Engineer: The binder covers a mostly helical face of its target, where hydrophobic side chains lie among polar ones, lysines and arginines. That target is the bacterial Anti-bacteriophage protein A/HamA C-terminal domain-containing protein.

Target sequence: MNDVVERKIGESIILEIHSLSDELKDKIKEQLVEICHGEYALVSGFNYHSFDETVKELVNHRIPSDINRKVGVIGELLLNVLIREFTDIKIVSPFFNLEERNVKKGFDIIAVDPNKDLWIIESKAGELGKLKTSTEKVCERINTAKRDLYTRLNIHNSQLWLNAVNSVRSALDDTSEKNTIVNILNKKSNSCLSNDKNVILGGTVFCIFDSTIDSIELRKLYNSILSSNKFSKLKLIAIQKQTYQAIIDFLVTLV

Starting minibinder, 93 residues: GQEEQIQEVQKRLNEAAKEFMDLFSELNEDDAVDSDAEERDVDRFVELFAEGVMNVLRAMATDDPDAKQRYINRVREIIAEQLQIIQRLKENH

The two are predicted to dock like this:
């Protein structure tokens, strides 16, 4: 893609999107149904999986009116396209939540690599304000994604185990319940449950290209997060694009 | 009794976790303060929660009333420390 400058830094990438080119527009169109509904939608035959119905649903019902939520939705859509085009990682979770009409519900974006290993993706997007450089903003977005994913993975998992034990206790007498709890305790050996997860942390900054994202600072961030031992494998994706509005305007032309 | 105490500390532990997760939802609205002290507080809260759950499970599993009371008391200490962390995070924002 001629309008996208890729810079690889070990396990991380920086993507600079200088314009919404015809090539990038074509990739968005090619992928939109699969992104929104999942891979089966490409062959399902259902009308609501058609391109026309998908783009209408996205534009008319899934892009929120609130500016901060809108920036996040467009940033995540953009990330989805870029991961498919610039990495060997395949996102397998749908962008559209089947139970609610918003695109950012549920806990995780799930993906697989060529070895069939699972990856969890968390990303944050934002516009550059007056107080930060583009590098500082994108690193702050990546750190926020890190905090959200780390806390969510570890707290929710512990709650799931506690809830499972309580469900068993309510169903059994005291003797069976105690033996069940002992068996659960004997199988649990790990106090940090995110450290066996492979994660991709994304940050998107929408700003003019007065300065570009500093690869040295991104490498420092990668090393800091990896050395914390919060996760098993780590990749960072840093994205810079001038506006999110150009993507919205393009999507509207497709309705 | 001790079963009632287990139910109580379990509820309080989950309430502290909910308050902490709600605080993060609010903190993510703007450029967050990116300090080493805040990072340590977040890490400590998560570690304390995992330890709290394990102490609840140990209290449920043991027949020894003295050990059971020690596990319950540890969960109370964990909750107290977690509430201090929540208060510090609120004061810095």

Analyst: Two binder helices and their adjoining loops form the interface. All structures and outcomes here are computed, with no experimental check.

Engineer: What does p.Glu39Val do? In the binder's second helix, Glu39 forms a salt bridge with target Lys146.

Analyst: Computed binding stays about level, so the start remains the incumbent, our running best. Val39 only grazes target Arg147, and binder Asn28 leaves target Thr144. The bridge seems dispensable here.

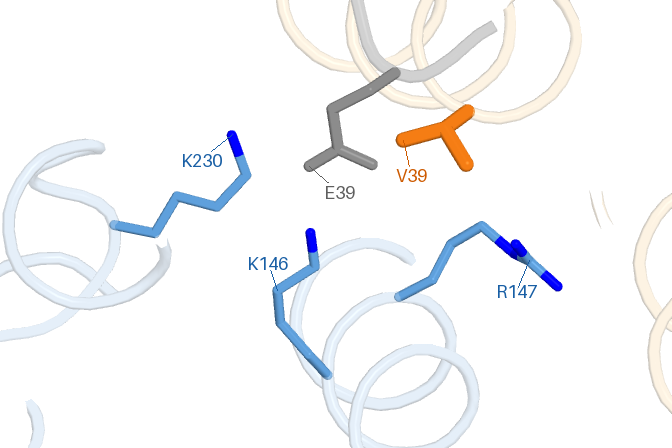
Replacement p.Glu39Val, old side chain gray and new orange, with target Lys146, Arg147 and Lys230 in blue. Throughout, dashed lines are the polar contacts of just the one model drawn; the discussion ignores those that don't recur across predictions.

Engineer: And p.Phe45Val + p.Val56Trp + p.Asp63Tyr? Phe45 rests against target Ile155, Val56 grazes target Leu162, and loop residue Asp63 pairs with target Lys178.

Analyst: This is predicted to bind worse. No reliable arrangement of the complex emerges, so contacts cannot explain why.

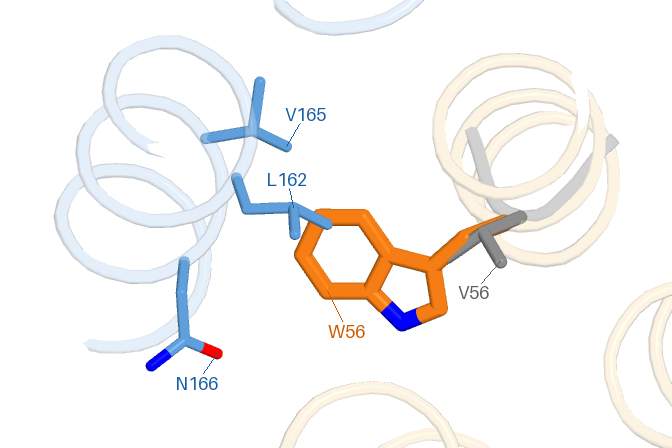
Replacement p.Val56Trp with target Leu162, Val165 and Asn166.

Engineer: What about p.Phe45Met + p.Ala61Ile + p.Asp63Leu? This also changes Ala61, which lies against target Ile181.

Analyst: Computed binding goes down. Met45 scarcely reaches target Ile155, Ile61 shifts to target Val182, and Leu63 has no stable partner. Losing the aromatic packing or the salt bridge could be responsible.

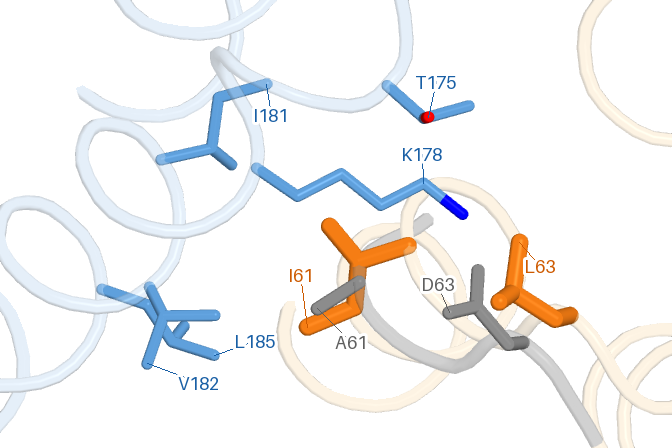
Replacements p.Ala61Ile + p.Asp63Leu with target Lys178, Ile181 and Val182.

Engineer: And p.Asp34Phe + p.Met60Leu? Loop residue Asp34 hydrogen-bonds to target Asn143, and Met60 leans on target Arg169.

Analyst: The modelled interaction is essentially unchanged. Phe34 settles against target Arg147, Leu60 keeps methionine's partner, and binder Asp31 gains a bridge to target Arg141. Gains and losses may cancel.

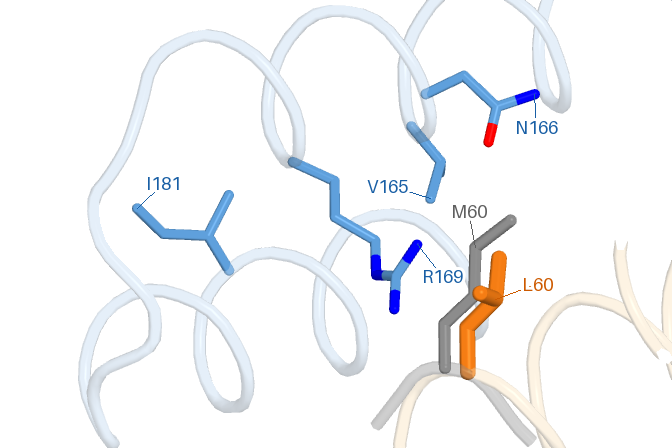
Replacement p.Met60Leu with target Val165, Arg169 and Ile181.

Engineer: How does p.Gln7Trp + p.Ala50Thr + p.Val53Trp fare? Gln7 brushes target Arg169, Ala50 brushes target Ser158, and Val53 sits against target Ser158 and Leu162.

Analyst: It is inferior by the score. Trp7 finds no lasting contact, Thr50 skims target Ser191, and Trp53 keeps only target Leu162. The first helix loses polar links to target Asn166 and Arg169, perhaps because the added bulk displaces it.

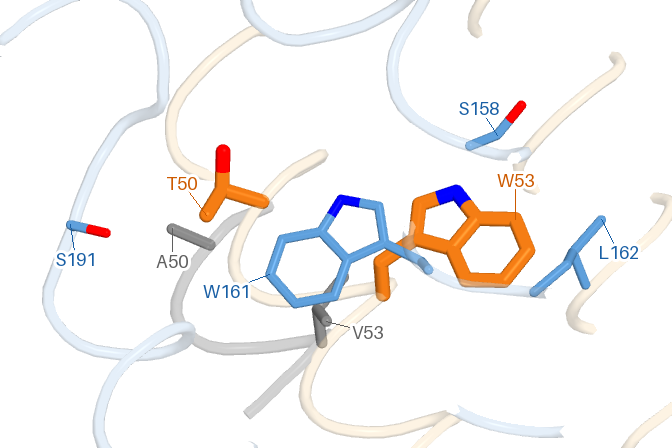
Replacements p.Ala50Thr + p.Val53Trp with target Ser158, Leu162 and Ser191.

Engineer: What about p.Asp34Phe + p.Ala50Met, changing that hydrogen-bonding aspartate and lightly touching alanine together?

Analyst: It is predicted to bind far better and becomes the incumbent. Phe34 meets target Arg147, Met50 reaches target Asn154 and Cys192, and binder Asn14 gains a hydrogen bond to target Gln159. Methionine plausibly fills space that alanine leaves empty. Phe34 makes little difference alongside Leu60, which points toward Met50, but neither replacement is tested alone.

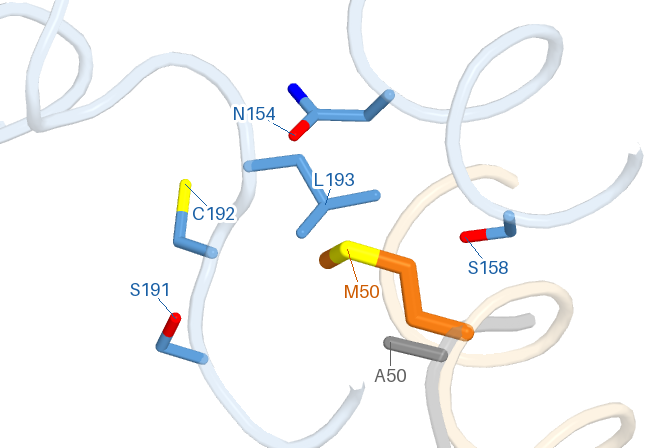
Replacement p.Ala50Met with target Asn154, Ser158 and Cys192.

Engineer: And p.Glu39Ser + p.Val46Met? Glu39 now bridges target Lys146 and Arg147, while Val46 nestles among target Tyr150, Thr151 and Asn154.

Analyst: Computed binding goes down sharply, leaving no trustworthy structure to inspect. Methionine may crowd valine's site, but that is conjecture.

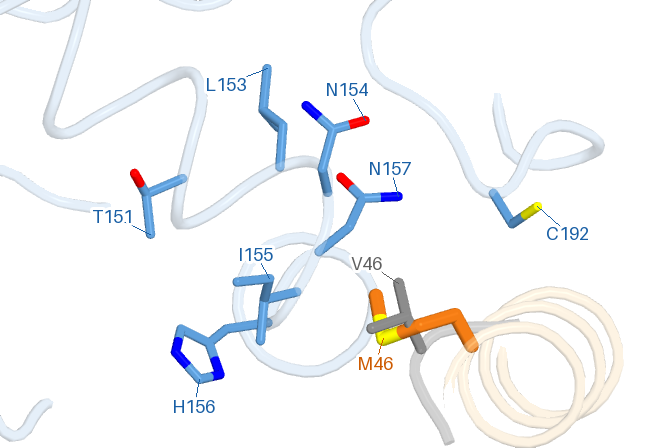
Replacement p.Val46Met with target Thr151, Asn154 and Ile155.

Engineer: What of p.Ala17Met + p.Asp31Tyr? Ala17 lightly touches target Ile155 and Gln159, and loop residue Asp31 bridges target Lys137 and Arg141.

Analyst: The pair is computed to be unfavorable. Met17 packs more fully against alanine's neighbors, while Tyr31 contacts target Asn68, Gly126 and Arg141 and hydrogen-bonds to the backbone of target Ala125. Losing the bridges and binder Asn14's hydrogen bond may outweigh that extra packing.

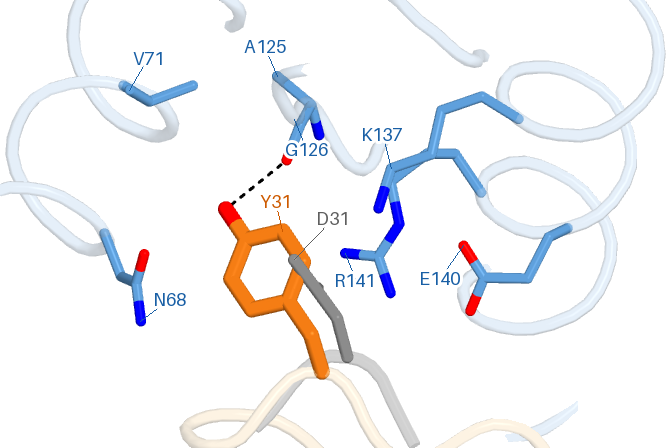
Replacement p.Asp31Tyr with target Asn68, Ala125, Gly126 and Arg141.

Engineer: And p.Ala17Val + p.Met21Glu + p.Val46Asn? Met21, on the first helix, covers target Thr151, Arg152 and Ile155, sharing partners with binder Ala17 and Val46.

Analyst: The modelled interaction gets weaker. Val17 meets target Ile155, which Glu21 hardly reaches. Asn46 keeps valine's partners and hydrogen-bonds to target Thr151. Polar groups probably repay the cost of shedding water poorly in this patch.

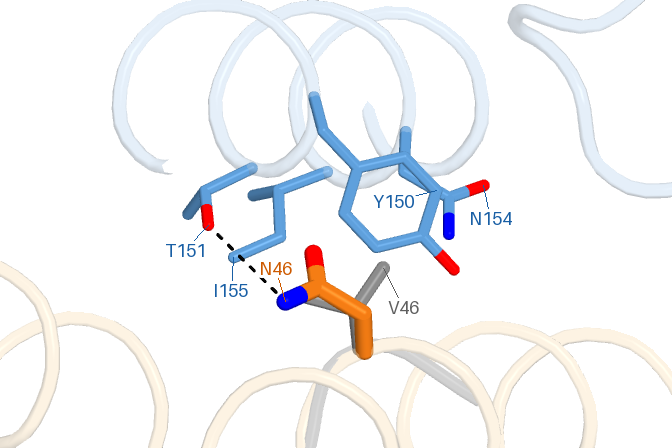
Replacement p.Val46Asn with target Tyr150, Thr151 and Asn154.

Engineer: What does p.Asp31Gln do, removing the charge that pairs with target Lys137 and Arg141?

Analyst: Computed binding goes up, and Gln31 joins the incumbent. It hydrogen-bonds to target Asn68 and Lys137 and lies against target Asn68 and Arg141. The backbone of binder Glu29 also bonds to target Asn68. A longer, neutral amide that both donates and accepts hydrogen bonds seems to suit this site.

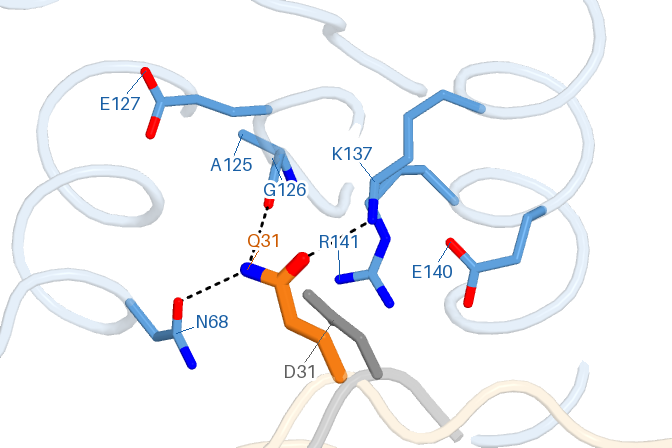
Replacement p.Asp31Gln with target Asn68, Lys137 and Arg141.

Engineer: And p.Gln31Glu + p.Phe49Ser? Gln31 holds that network, and Phe49 spans target Ile155, Ser158 and Gln159.

Analyst: This is predicted to bind far worse. Glu31 makes just a salt bridge to target Lys137, and Ser49 only skims target Ile155 and Ser158. Removing the ring likely leaves a central gap, though this trial cannot separate that from losing the amide.

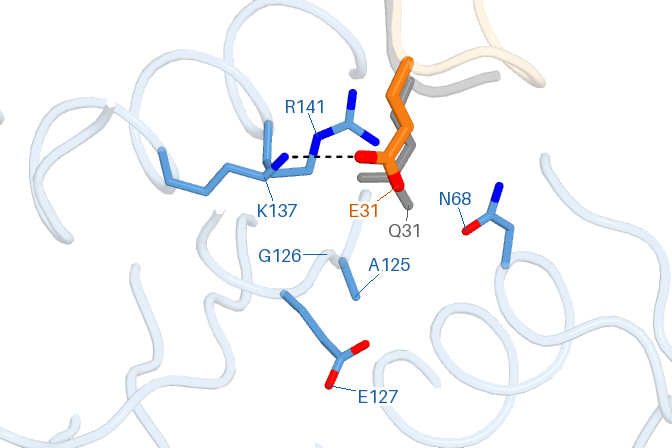
Replacement p.Gln31Glu with target Asn68, Lys137 and Arg141.

Engineer: How about p.Met54Leu? In the incumbent, Met54 just brushes target Ser189.

Analyst: They are about tied by the score, so Met54 stays. Leu54 has no consistent partner, and there is probably little contact to lose.

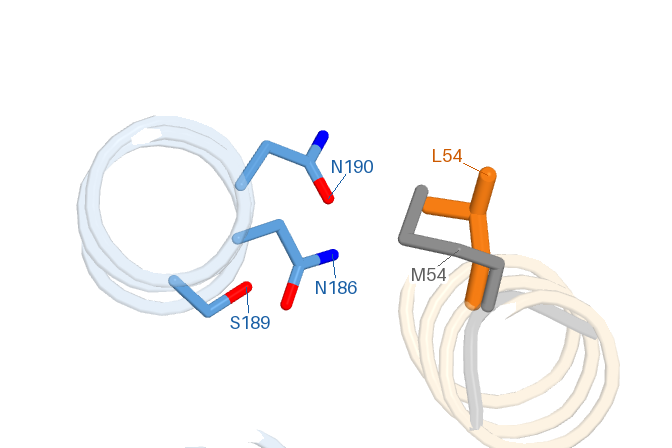
Replacement p.Met54Leu with target Asn186, Ser189 and Asn190.

Engineer: And p.Glu29Arg + p.Phe34Tyr? Besides its backbone bond, Glu29 bridges target Arg69, while Phe34 rests on target Arg147.

Analyst: Predicted binding hardly moves, and the incumbent stands. Tyr34 keeps the ring's contact, Arg29 merely grazes target Asn68, and binder Gln31 loses its packing there. The contacts do not explain why these losses cost so little.

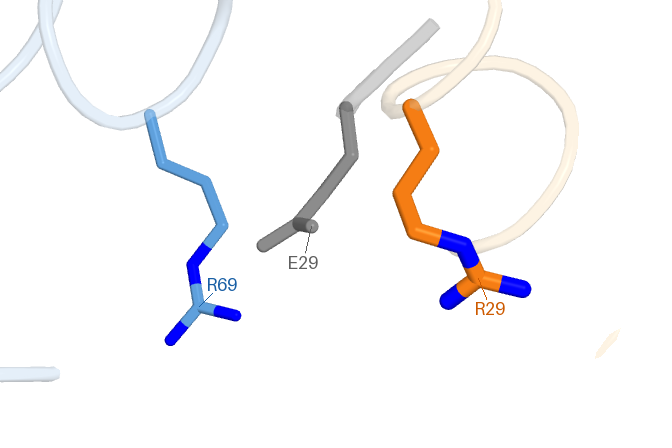
Replacement p.Glu29Arg with target Arg69.

Engineer: What about p.Met21Glu + p.Phe34Glu + p.Glu39Asp? Met21 covers the patch around target Ile155, Phe34 meets target Arg147, and Glu39 bridges target Lys146 and Arg147.

Analyst: The modelled interaction gets much weaker. Glu21 makes only glancing contacts, Glu34 has no steady partner, Asp39 bridges only target Arg147, and binder Gln31 loses its hydrogen bonds. Negative charge apparently cannot substitute for packing, even beside arginines.

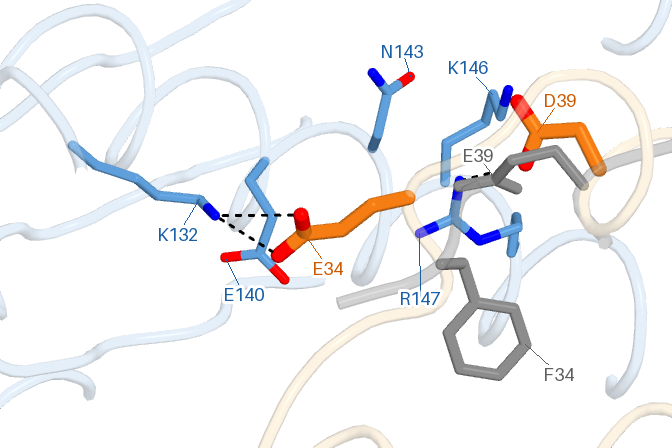
Replacements p.Phe34Glu + p.Glu39Asp with target Lys146 and Arg147.

Engineer: And p.Phe24Gln + p.Phe34Trp + p.Arg58Thr? Phe24 lies across target Arg147, Asp148 and Thr151, Phe34 shares that arginine, and Arg58 brushes target Asn186.

Analyst: The combination is superior by the score and becomes the incumbent. Gln24 packs against target Arg147 and Thr151, hydrogen-bonding to the arginine's backbone and to the threonine. Trp34 stays on that arginine, Thr58 grazes target Leu185, and binder Met54 gains target Lys188. The hydrogen bonds or the broader ring may help, but neither is isolated.

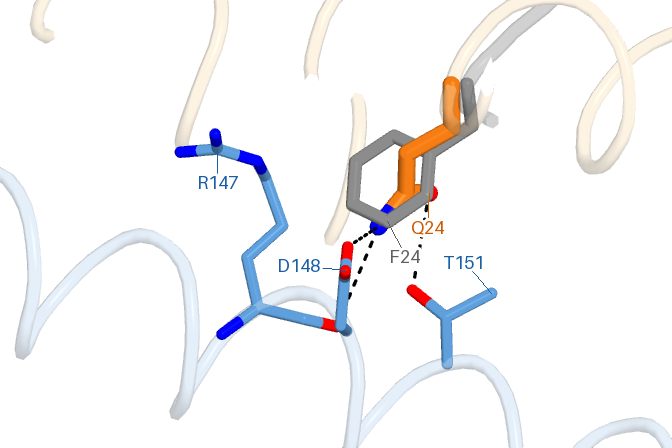
Replacement p.Phe24Gln with target Arg147, Asp148 and Thr151.

Engineer: Which design ranks highest overall?

Analyst: The one carrying p.Phe24Gln + p.Asp31Gln + p.Asp34Trp + p.Ala50Met + p.Arg58Thr. It is predicted to bind far better than the start, with a confidently modelled interface.

Final sequence: GQEEQIQEVQKRLNEAAKEFMDLQSELNEDQAVWSDAEERDVDRFVELFMEGVMNVLTAMATDDPDAKQRYINRVREIIAEQLQIIQRLKENH

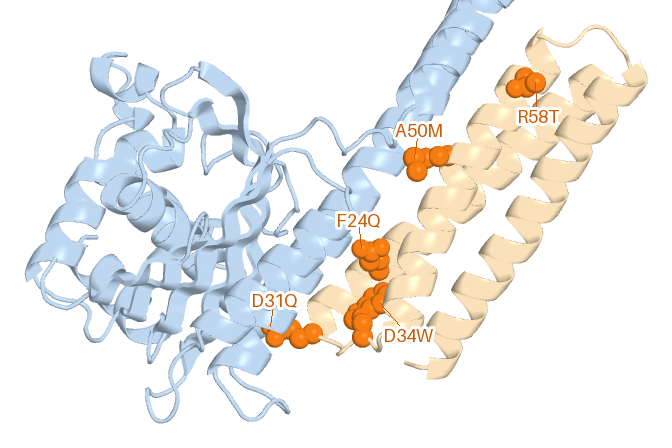
The final complex, target pale blue and binder pale orange, with side chains that differ from the start as orange spheres.

Engineer: What does this target want from a binder?

Analyst: The predictions favor hydrophobic cover from target Tyr150 to Leu162, supplied by binder Met21, Phe45, Val46, Phe49 and Val53, with Met50 reaching toward target Cys192. They also favor glutamine at binder position 31 and, on evidence from combined replacements, an aromatic ring at 34 and glutamine at 24, both against target Arg147.

Binder positions 29, 39, 54 and 60 tolerate some change. The predictions disfavor combinations that put glutamate at binder positions 21 or 34, remove the rings at 45 or 49, enlarge the valines at 46 or 53, or make 46 polar.